Redesigning a minibinder against a TerB family tellurite resistance protein from Cytophagales

Target sequence: MIEAFKSLNPDEVKIMMEAPVWVTILIASADHKIDKEELDEALSMIHLREKTGRFVLREYYHEVDQTFKKDLEAAVASLPDDEQKAGEMVLSHLKKINDVLPKLDRKFAIQFYDAMQDFSMKVAKANGGFLGWFRINYDEKQVVDLPMINDPEKI

Starting minibinder sequence: SPKLSPSDRRQLKFQANSAMDKIAEMKLEHGLSPEQARKLAASARAAIKDFAKNFPGGDSDPVIDDIFDDRLEALLELQ

The two are predicted to dock like this:
Amino acid sequence: MIEAFKSLNPDEVKIMMEAPVWVTILIASADHKIDKEELDEALSMIHLREKTGRFVLREYYHEVDQTFKKDLEAAVASLPDDEQKAGEMVLSHLKKINDVLPKLDRKFAIQFYDAMQDFSMKVAKANGGFLGWFRINYDEKQVVDLPMINDPEKI
Amino acid sequence: SPKLSPSDRRQLKFQANSAMDKIAEMKLEHGLSPEQARKLAASARAAIKDFAKNFPGGDSDPVIDDIFDDRLEALLELQ
Repeated sequence: MIEAFKSLNPDEVKIMMEAPVWVTILIASADHKIDKEELDEALSMIHLREKTGRFVLREYYHEVDQTFKKDLEAAVASLPDDEQKAGEMVLSHLKKINDVLPKLDRKFAIQFYDAMQDFSMKVAKANGGFLGWFRINYDEKQVVDLPMINDPEKI
Repeated sequence: SPKLSPSDRRQLKFQANSAMDKIAEMKLEHGLSPEQARKLAASARAAIKDFAKNFPGGDSDPVIDDIFDDRLEALLELQ
């Protein structure tokens, strides 16, 4: 059990544990497939942060590393065929984080949001580096900043 | 005086975290000494702070130092 989540019920823990999964799908789902480079970048970053990341987030990354690939595969399989409905499902999952953030320690919540934004940008850049970024249209670039999640520093 | 915009702040965070990720990879693969890690981090920090001068408020926001200090402490397991 992650100490930061000791006050959360199992559904809330699941929401937090799956956050990097839904961020990965959000960034990759523009063409309806997870690019191998995006998956490899996500896995590498999670593994590296588990070992060398901020102390507040290490236990979290350790637990995410145990389940991320399995959870990503399950989440992708659960997506509707319809692109608009799939996008709405992804956003719905990410928006649920807003109900959980107020229950977390503020330092953890701030560093978690920063980490998810950084993770999002890393996955986006894996799809071709800087040139890959230019292939993403302007609306998708705004999505990389995770505007559907409330910034804990602003509350 | 000017304040660093949220977008510029996110870009500086990304650069600082990316630099520390590279240093962390080198430590895991090559076993950097604490002194070697500090020197690489100091060099990267200086370069990113110089880059930050191109943003309004970039000189005054502590975000680069905060990330490097926190990530380096964690990397060297100093508490």

All structures and effects on binding described here were predicted by computer, not measured.

The first mutant was R10I/D70S. Binder R10, in helix 1, lay against target Q117 and formed a salt bridge with D145, while binder D70, in helix 3, paired with target R54. The modelled interface was essentially unchanged, and the starting design remained the running best. Isoleucine still touched target Q117 and D145, and serine hydrogen-bonded to R54, so these contacts may have made up for the lost charge pairs.

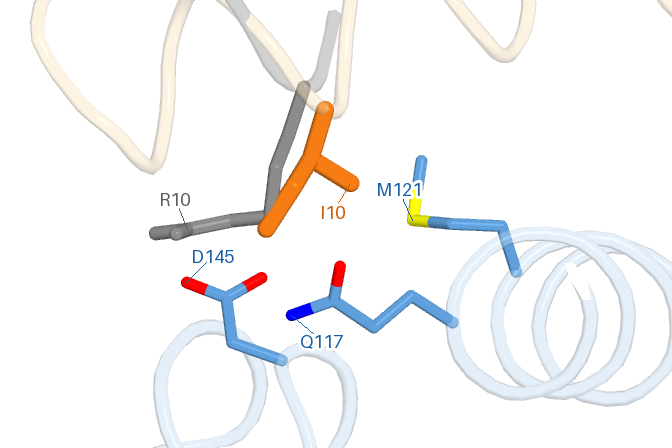
R10I beside target Q117, M121 and D145, with the old side chain gray, the new one orange and target residues blue. In every panel, a dashed line is a polar contact in that particular model; some don't hold up in repeat predictions, and the text doesn't count them.

R9Q/R71K changed binder R9, which formed a salt bridge with target E153, and binder R71, which sat in helix 3 near the similarly charged target R49. The modelled interface deteriorated, and the mutant was dropped. It could not be placed reliably on the target. Lysine keeps arginine's charge but lacks its flat hydrogen-bonding group, which may have mattered, as may the lost charge at position 9.

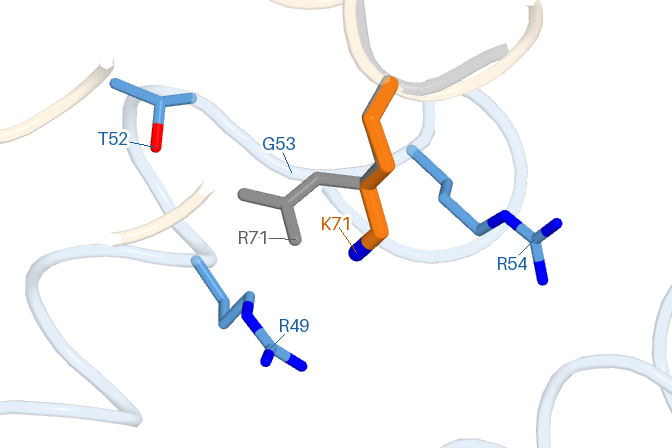
R71K near target R49, T52, G53 and R54, with the mutant laid onto the earlier design's pose.

In F14R/R71T, binder F14 had rested its ring on target M121 and K122, and R71 was the arginine near target R49. A large deterioration of the modelled interface followed, again with no dependable binding pose. Position 71 had changed in both mutants that lost their pose, which cast suspicion on it without separating it from its partners.

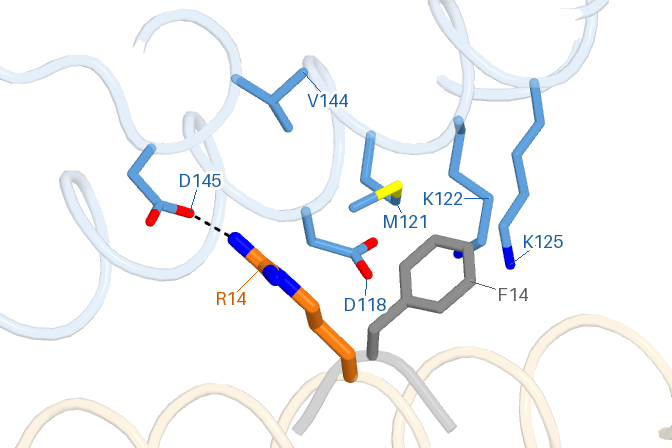
F14R with target D118, M121, K122, K125, V144 and D145.

K13R/D21A altered helix 1, where binder K13 paired with target D114, and binder D21 touched target L48 and formed salt bridges with R49 and K122. The modelled interface deteriorated sharply, leaving the pose uncertain. Removing an acid from between positive target side chains seemed the likelier cause, although the arginine might also have fitted poorly.

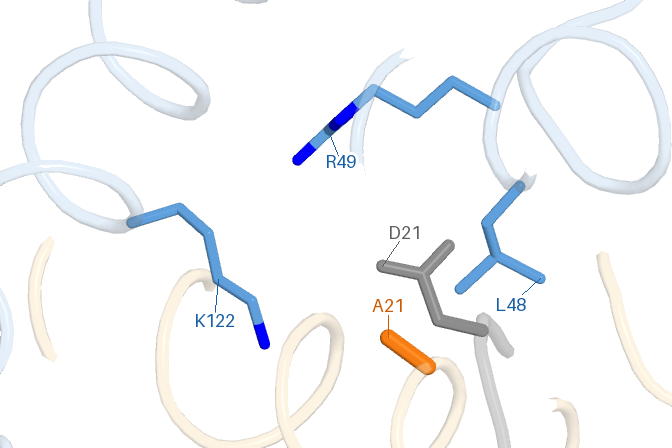
D21A beside target L48, R49 and K122.

Next came G58D/L78Y. Binder G58 lay in a loop with no lasting target contact, and binder L78, near the C-terminus, grazed target F55. The modelled interface improved, making this the running best. Tyrosine settled against target K51, while the new aspartate made no steady contact. Binder D66 also gained a salt bridge with target R54, and binder R71 reached target G53. A closer fit of helix 3 may explain the gain, but neither replacement was tested alone.

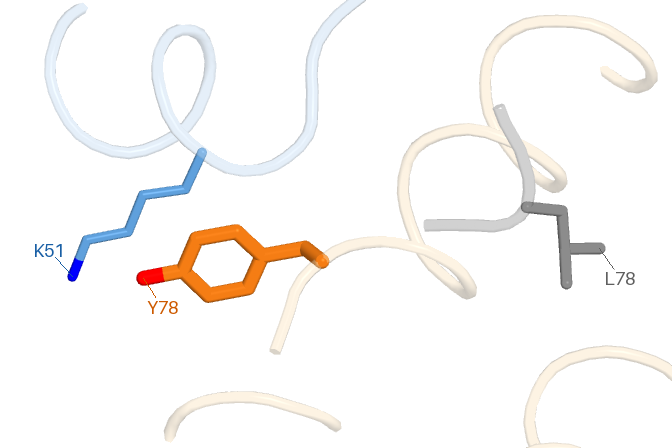
L78Y beside target K51, with the old binder laid onto the new pose.

D50A/F55Y replaced binder residues in helix 2 and the following loop, neither of which steadily touched the target. There was no appreciable change in the modelled interface, and the pair was not kept. The new side chains also stayed clear of the target, consistent with these being tolerant positions.

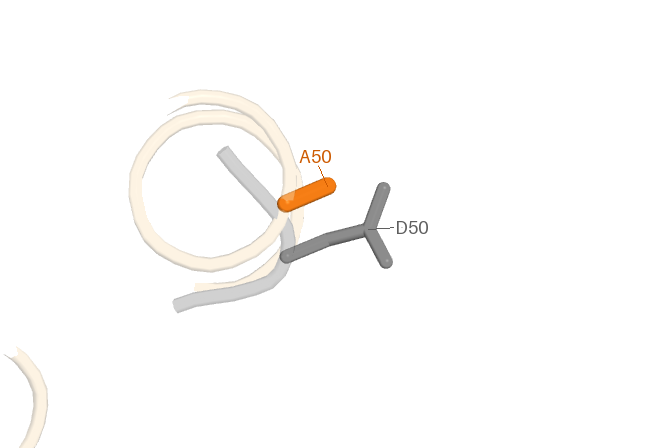
Binder D50A, with no target residue near enough to draw.

F14N/D70Y exchanged the binder's ring on target M121 and K122 and its acid at target R54. The modelled interface deteriorated greatly. Asparagine touched target M121 and hydrogen-bonded to D118 and K125, tyrosine lay on target G53 and R54, and binder K13 lost its packing against target D114. The new contacts apparently could not make up for a smaller nonpolar surface at position 14 and a bulky, uncharged ring at 70.

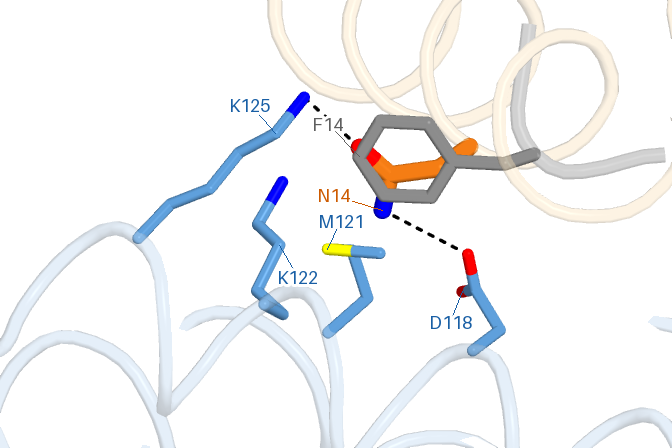
F14N among target D118, M121, K122 and K125.

In H30Q/K39E, neither binder H30 in helix 1 nor K39 in helix 2 had a persistent target contact. This mutant improved the modelled interface and became the running best. The new residues made no steady contact either, so the contacts do not explain the gain. An effect on the binder's fold or overall charge is possible.

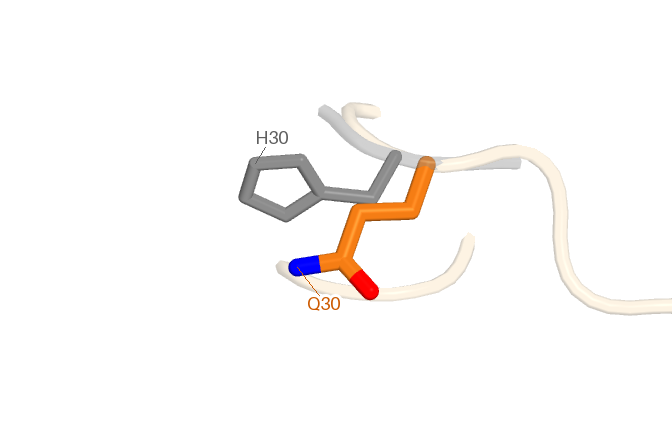
Binder H30Q, with no target residue within drawing range.

P62A/E77N changed helix 3, where binder P62 had no regular target contact and binder E77 leaned on target F55. The modelled interface deteriorated, so the running best stood. Alanine made no steady contact, asparagine only brushed target F55, and binder A24 lost touch with target L48. The shorter side chain at 77 may have covered the ring less well, or losing proline may have shifted the helix.

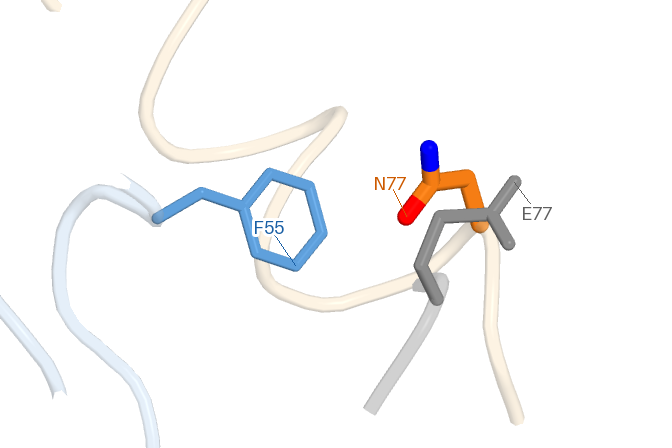
E77N beside target F55, with the old binder laid onto the new pose.

A24N/I67W enlarged binder A24, which sat against target L48 and T52, and binder I67, which lightly touched target R54. The result was a severe deterioration of the modelled interface, with no trustworthy pose. Crowding is a plausible reason, since either larger side chain could have held the helices away from the target.

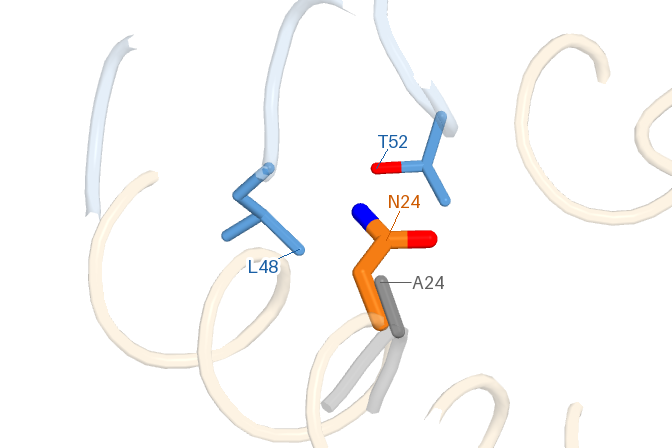
A24N beside target L48 and T52.

A24G/E73I trimmed the same binder alanine at target L48 and T52 and replaced binder E73, which lay on target F55. The modelled interface held about level, and neither replacement was retained. Glycine made only faint contact and isoleucine none that lasted, but binder D21 now pressed on target R49 and binder L28 on target K51. Position 24 seemed to tolerate a smaller residue, perhaps because its neighbours could compensate.

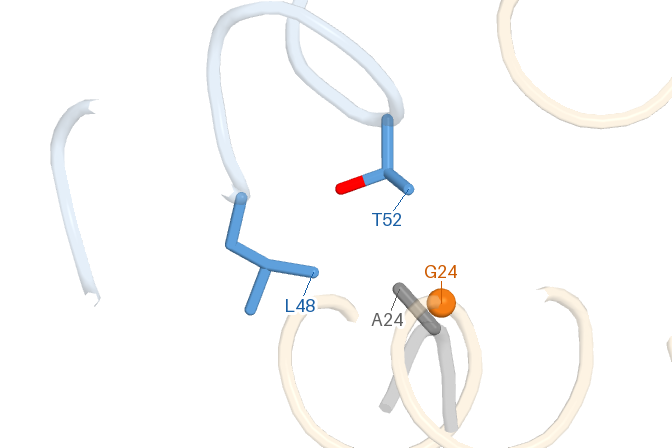
A24G beside target L48 and T52.

P34A/Y78L replaced binder P34, a helix 2 residue without steady target contact, and returned binder Y78, then against target K51, to leucine. The modelled interface improved, and this became the running best. Alanine stayed off the target, while leucine now touched target K51 and T52. Binder D70 gained hydrogen bonds at target F55 and R58, both involving backbone, and binder D21 moved from target L48 toward R49. The binder seems to have settled differently, possibly helped by alanine's preference for helices. Tyrosine was evidently not needed at 78.

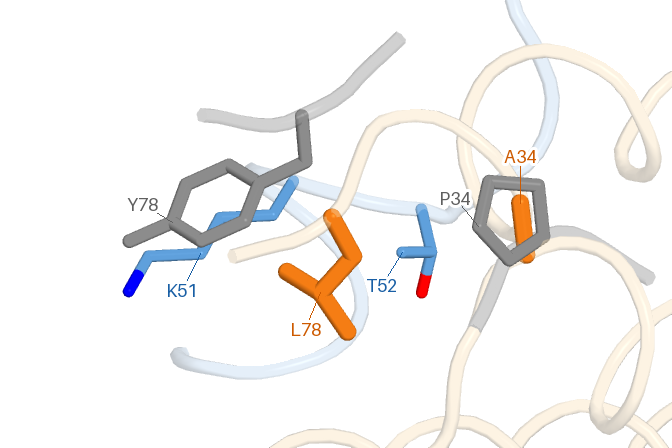
Y78L and P34A, with target K51 and T52 shown and the old binder laid onto the new pose.

In F14L/D70F, binder F14 had covered target M121, K122 and K125, and binder D70 had engaged target R54, F55 and R58. The modelled interface deteriorated markedly. Leucine reached only target M121, phenylalanine merely lay against target R54, and binder S18 lost its hydrogen bond to target K122. As with tyrosine, a ring at 70 could not form the salt bridge, and it lacked the hydrogen bonding that serine had offered. Position 14 may have shared the blame.

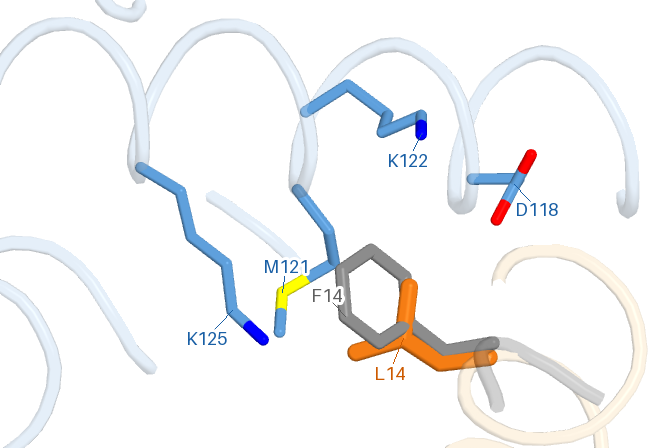
F14L among target D118, M121, K122 and K125.

R9K/N17D changed binder R9, by now without steady target contact, and binder N17, which rested on target D118. Little changed in the modelled interface, and the running best was kept. Lysine grazed target E153, while aspartate touched target R49 and remained near D118. Attraction to that arginine may have offset repulsion from the acid.

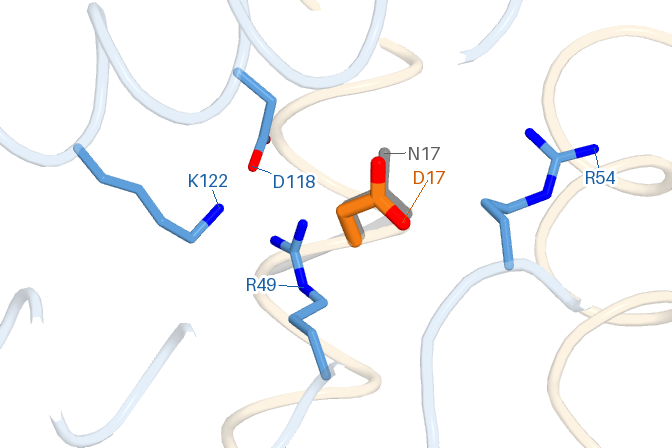
N17D near target R49, R54, D118 and K122.

R10Y/F14R replaced the binder's arginine at target Q117 and D145 and its ring over target M121, K122 and K125. The modelled interface came out about the same, so the pair was not adopted. Tyrosine kept target Q117 and the new arginine kept M121, while binder R9 regained its salt bridge with target E153 and binder P6 reached target K154. These gains may have balanced the losses around target K122. Since F14R was tolerated here, R71T became the stronger suspect in F14R/R71T, although the backgrounds differed.

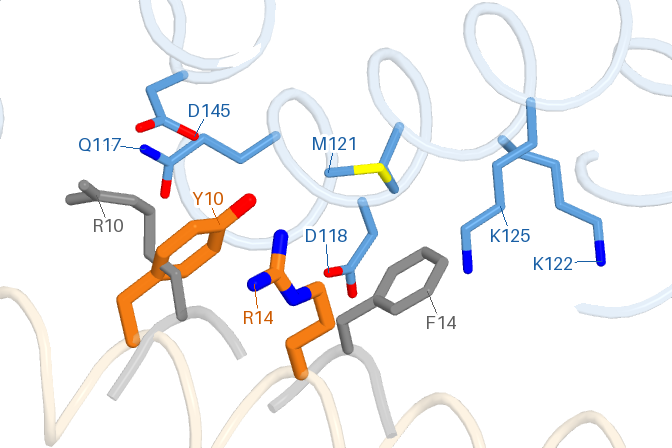
F14R and R10Y with target Q117, D118, M121, K122, K125 and D145.

R10H/N17D revisited binder R10, at target Q117 and D145, and binder N17, at target D118. The modelled interface neither improved nor deteriorated noticeably, and the running best stayed. Histidine hydrogen-bonded to target Q117, aspartate again touched target R49, and binder R9 paired with target E153. Every replacement at position 10 had preserved contact with Q117, suggesting that the salt bridge to target D145 was dispensable.

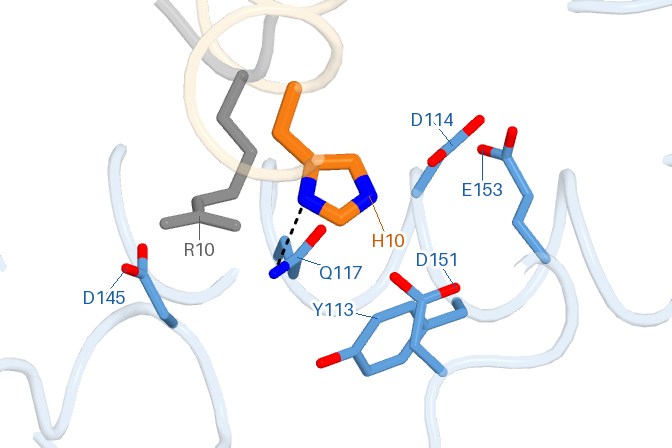
R10H near target Y113, D114, Q117, D145, D151 and E153.

D21R/R71Y altered binder D21, paired with target R49 and K122, and binder R71, which now hydrogen-bonded to the backbone of target T52 and lay along G53 and R54. The modelled interface deteriorated drastically, and no reliable pose emerged. Arginine at 21 would probably be repelled by the aspartate's former partners, and tyrosine at 71 may not reproduce arginine's reach to the backbone. Either could have been enough.

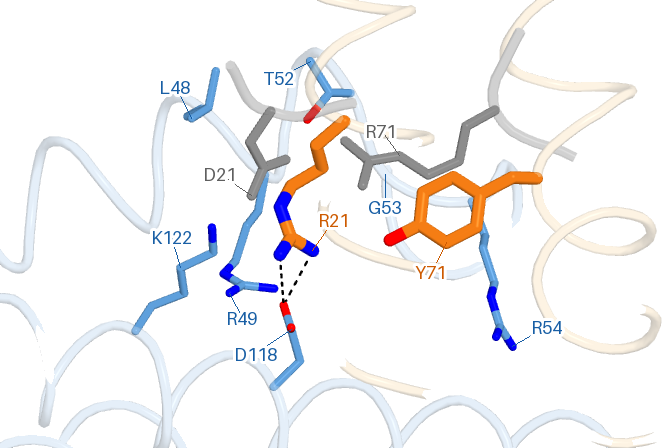
D21R and R71Y with target L48, R49, T52, G53, R54, D118 and K122.

A24S/A74Y replaced binder A24, in light contact with target L48 and T52, and binder A74, which skimmed target K51, T52 and R58. The modelled interface deteriorated substantially. Serine touched target T52 and tyrosine lay on target F55 and R58, but the hydrogen bonds from binder D70 to target R58 and from binder S18 to target K122 disappeared. The large ring may have displaced helix 3, though serine's part was not isolated.

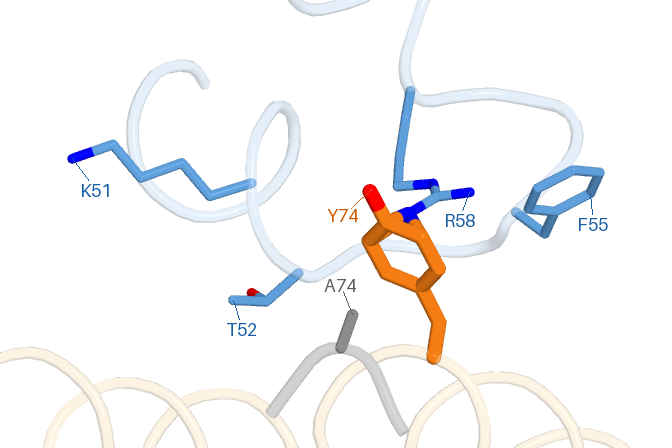
A74Y beside target K51, T52, F55 and R58.

The best design overall was the one produced by P34A/Y78L, with this sequence: SPKLSPSDRRQLKFQANSAMDKIAEMKLEQGLSAEQARELAASARAAIKDFAKNFPGDDSDPVIDDIFDDRLEALLELQ

Its modelled interface was predicted with confidence and was greatly improved over the start. It carried H30Q/P34A/K39E/G58D, position 78 having returned to leucine. None of these residues steadily touched the target, so their benefit was probably indirect.

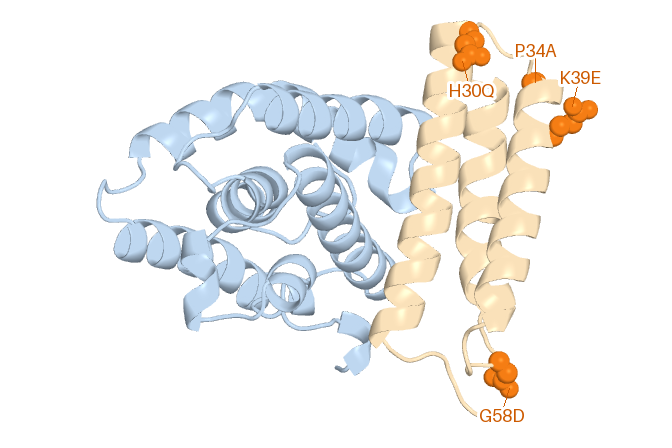
The final complex, with the target pale blue, the binder pale orange and side chains that differ from the start as orange spheres.

For this target, the predictions favor an interface carried by binder helices 1 and 3. On helix 1, they favor an acid at 21 between target R49 and K122, supported by binder S18 at target K122 and binder K13 at target D114. Phenylalanine at 14 covers target M121, K122 and K125, although arginine was tolerated in one pairing, and positions 10 and 17 allow some variety. On helix 3, they favor acids at 66 and 70 facing target R54, with serine passable at 70, and arginine at 71 along target T52 to R54. Just beyond the helix, leucine at 78 suits target K51 and T52. The changes to avoid are removing or reversing the charge at 21, replacing R71, putting an aromatic ring at 70, and enlarging 24, 67 or 74. Because every replacement was tested with a partner, these preferences remain inferences.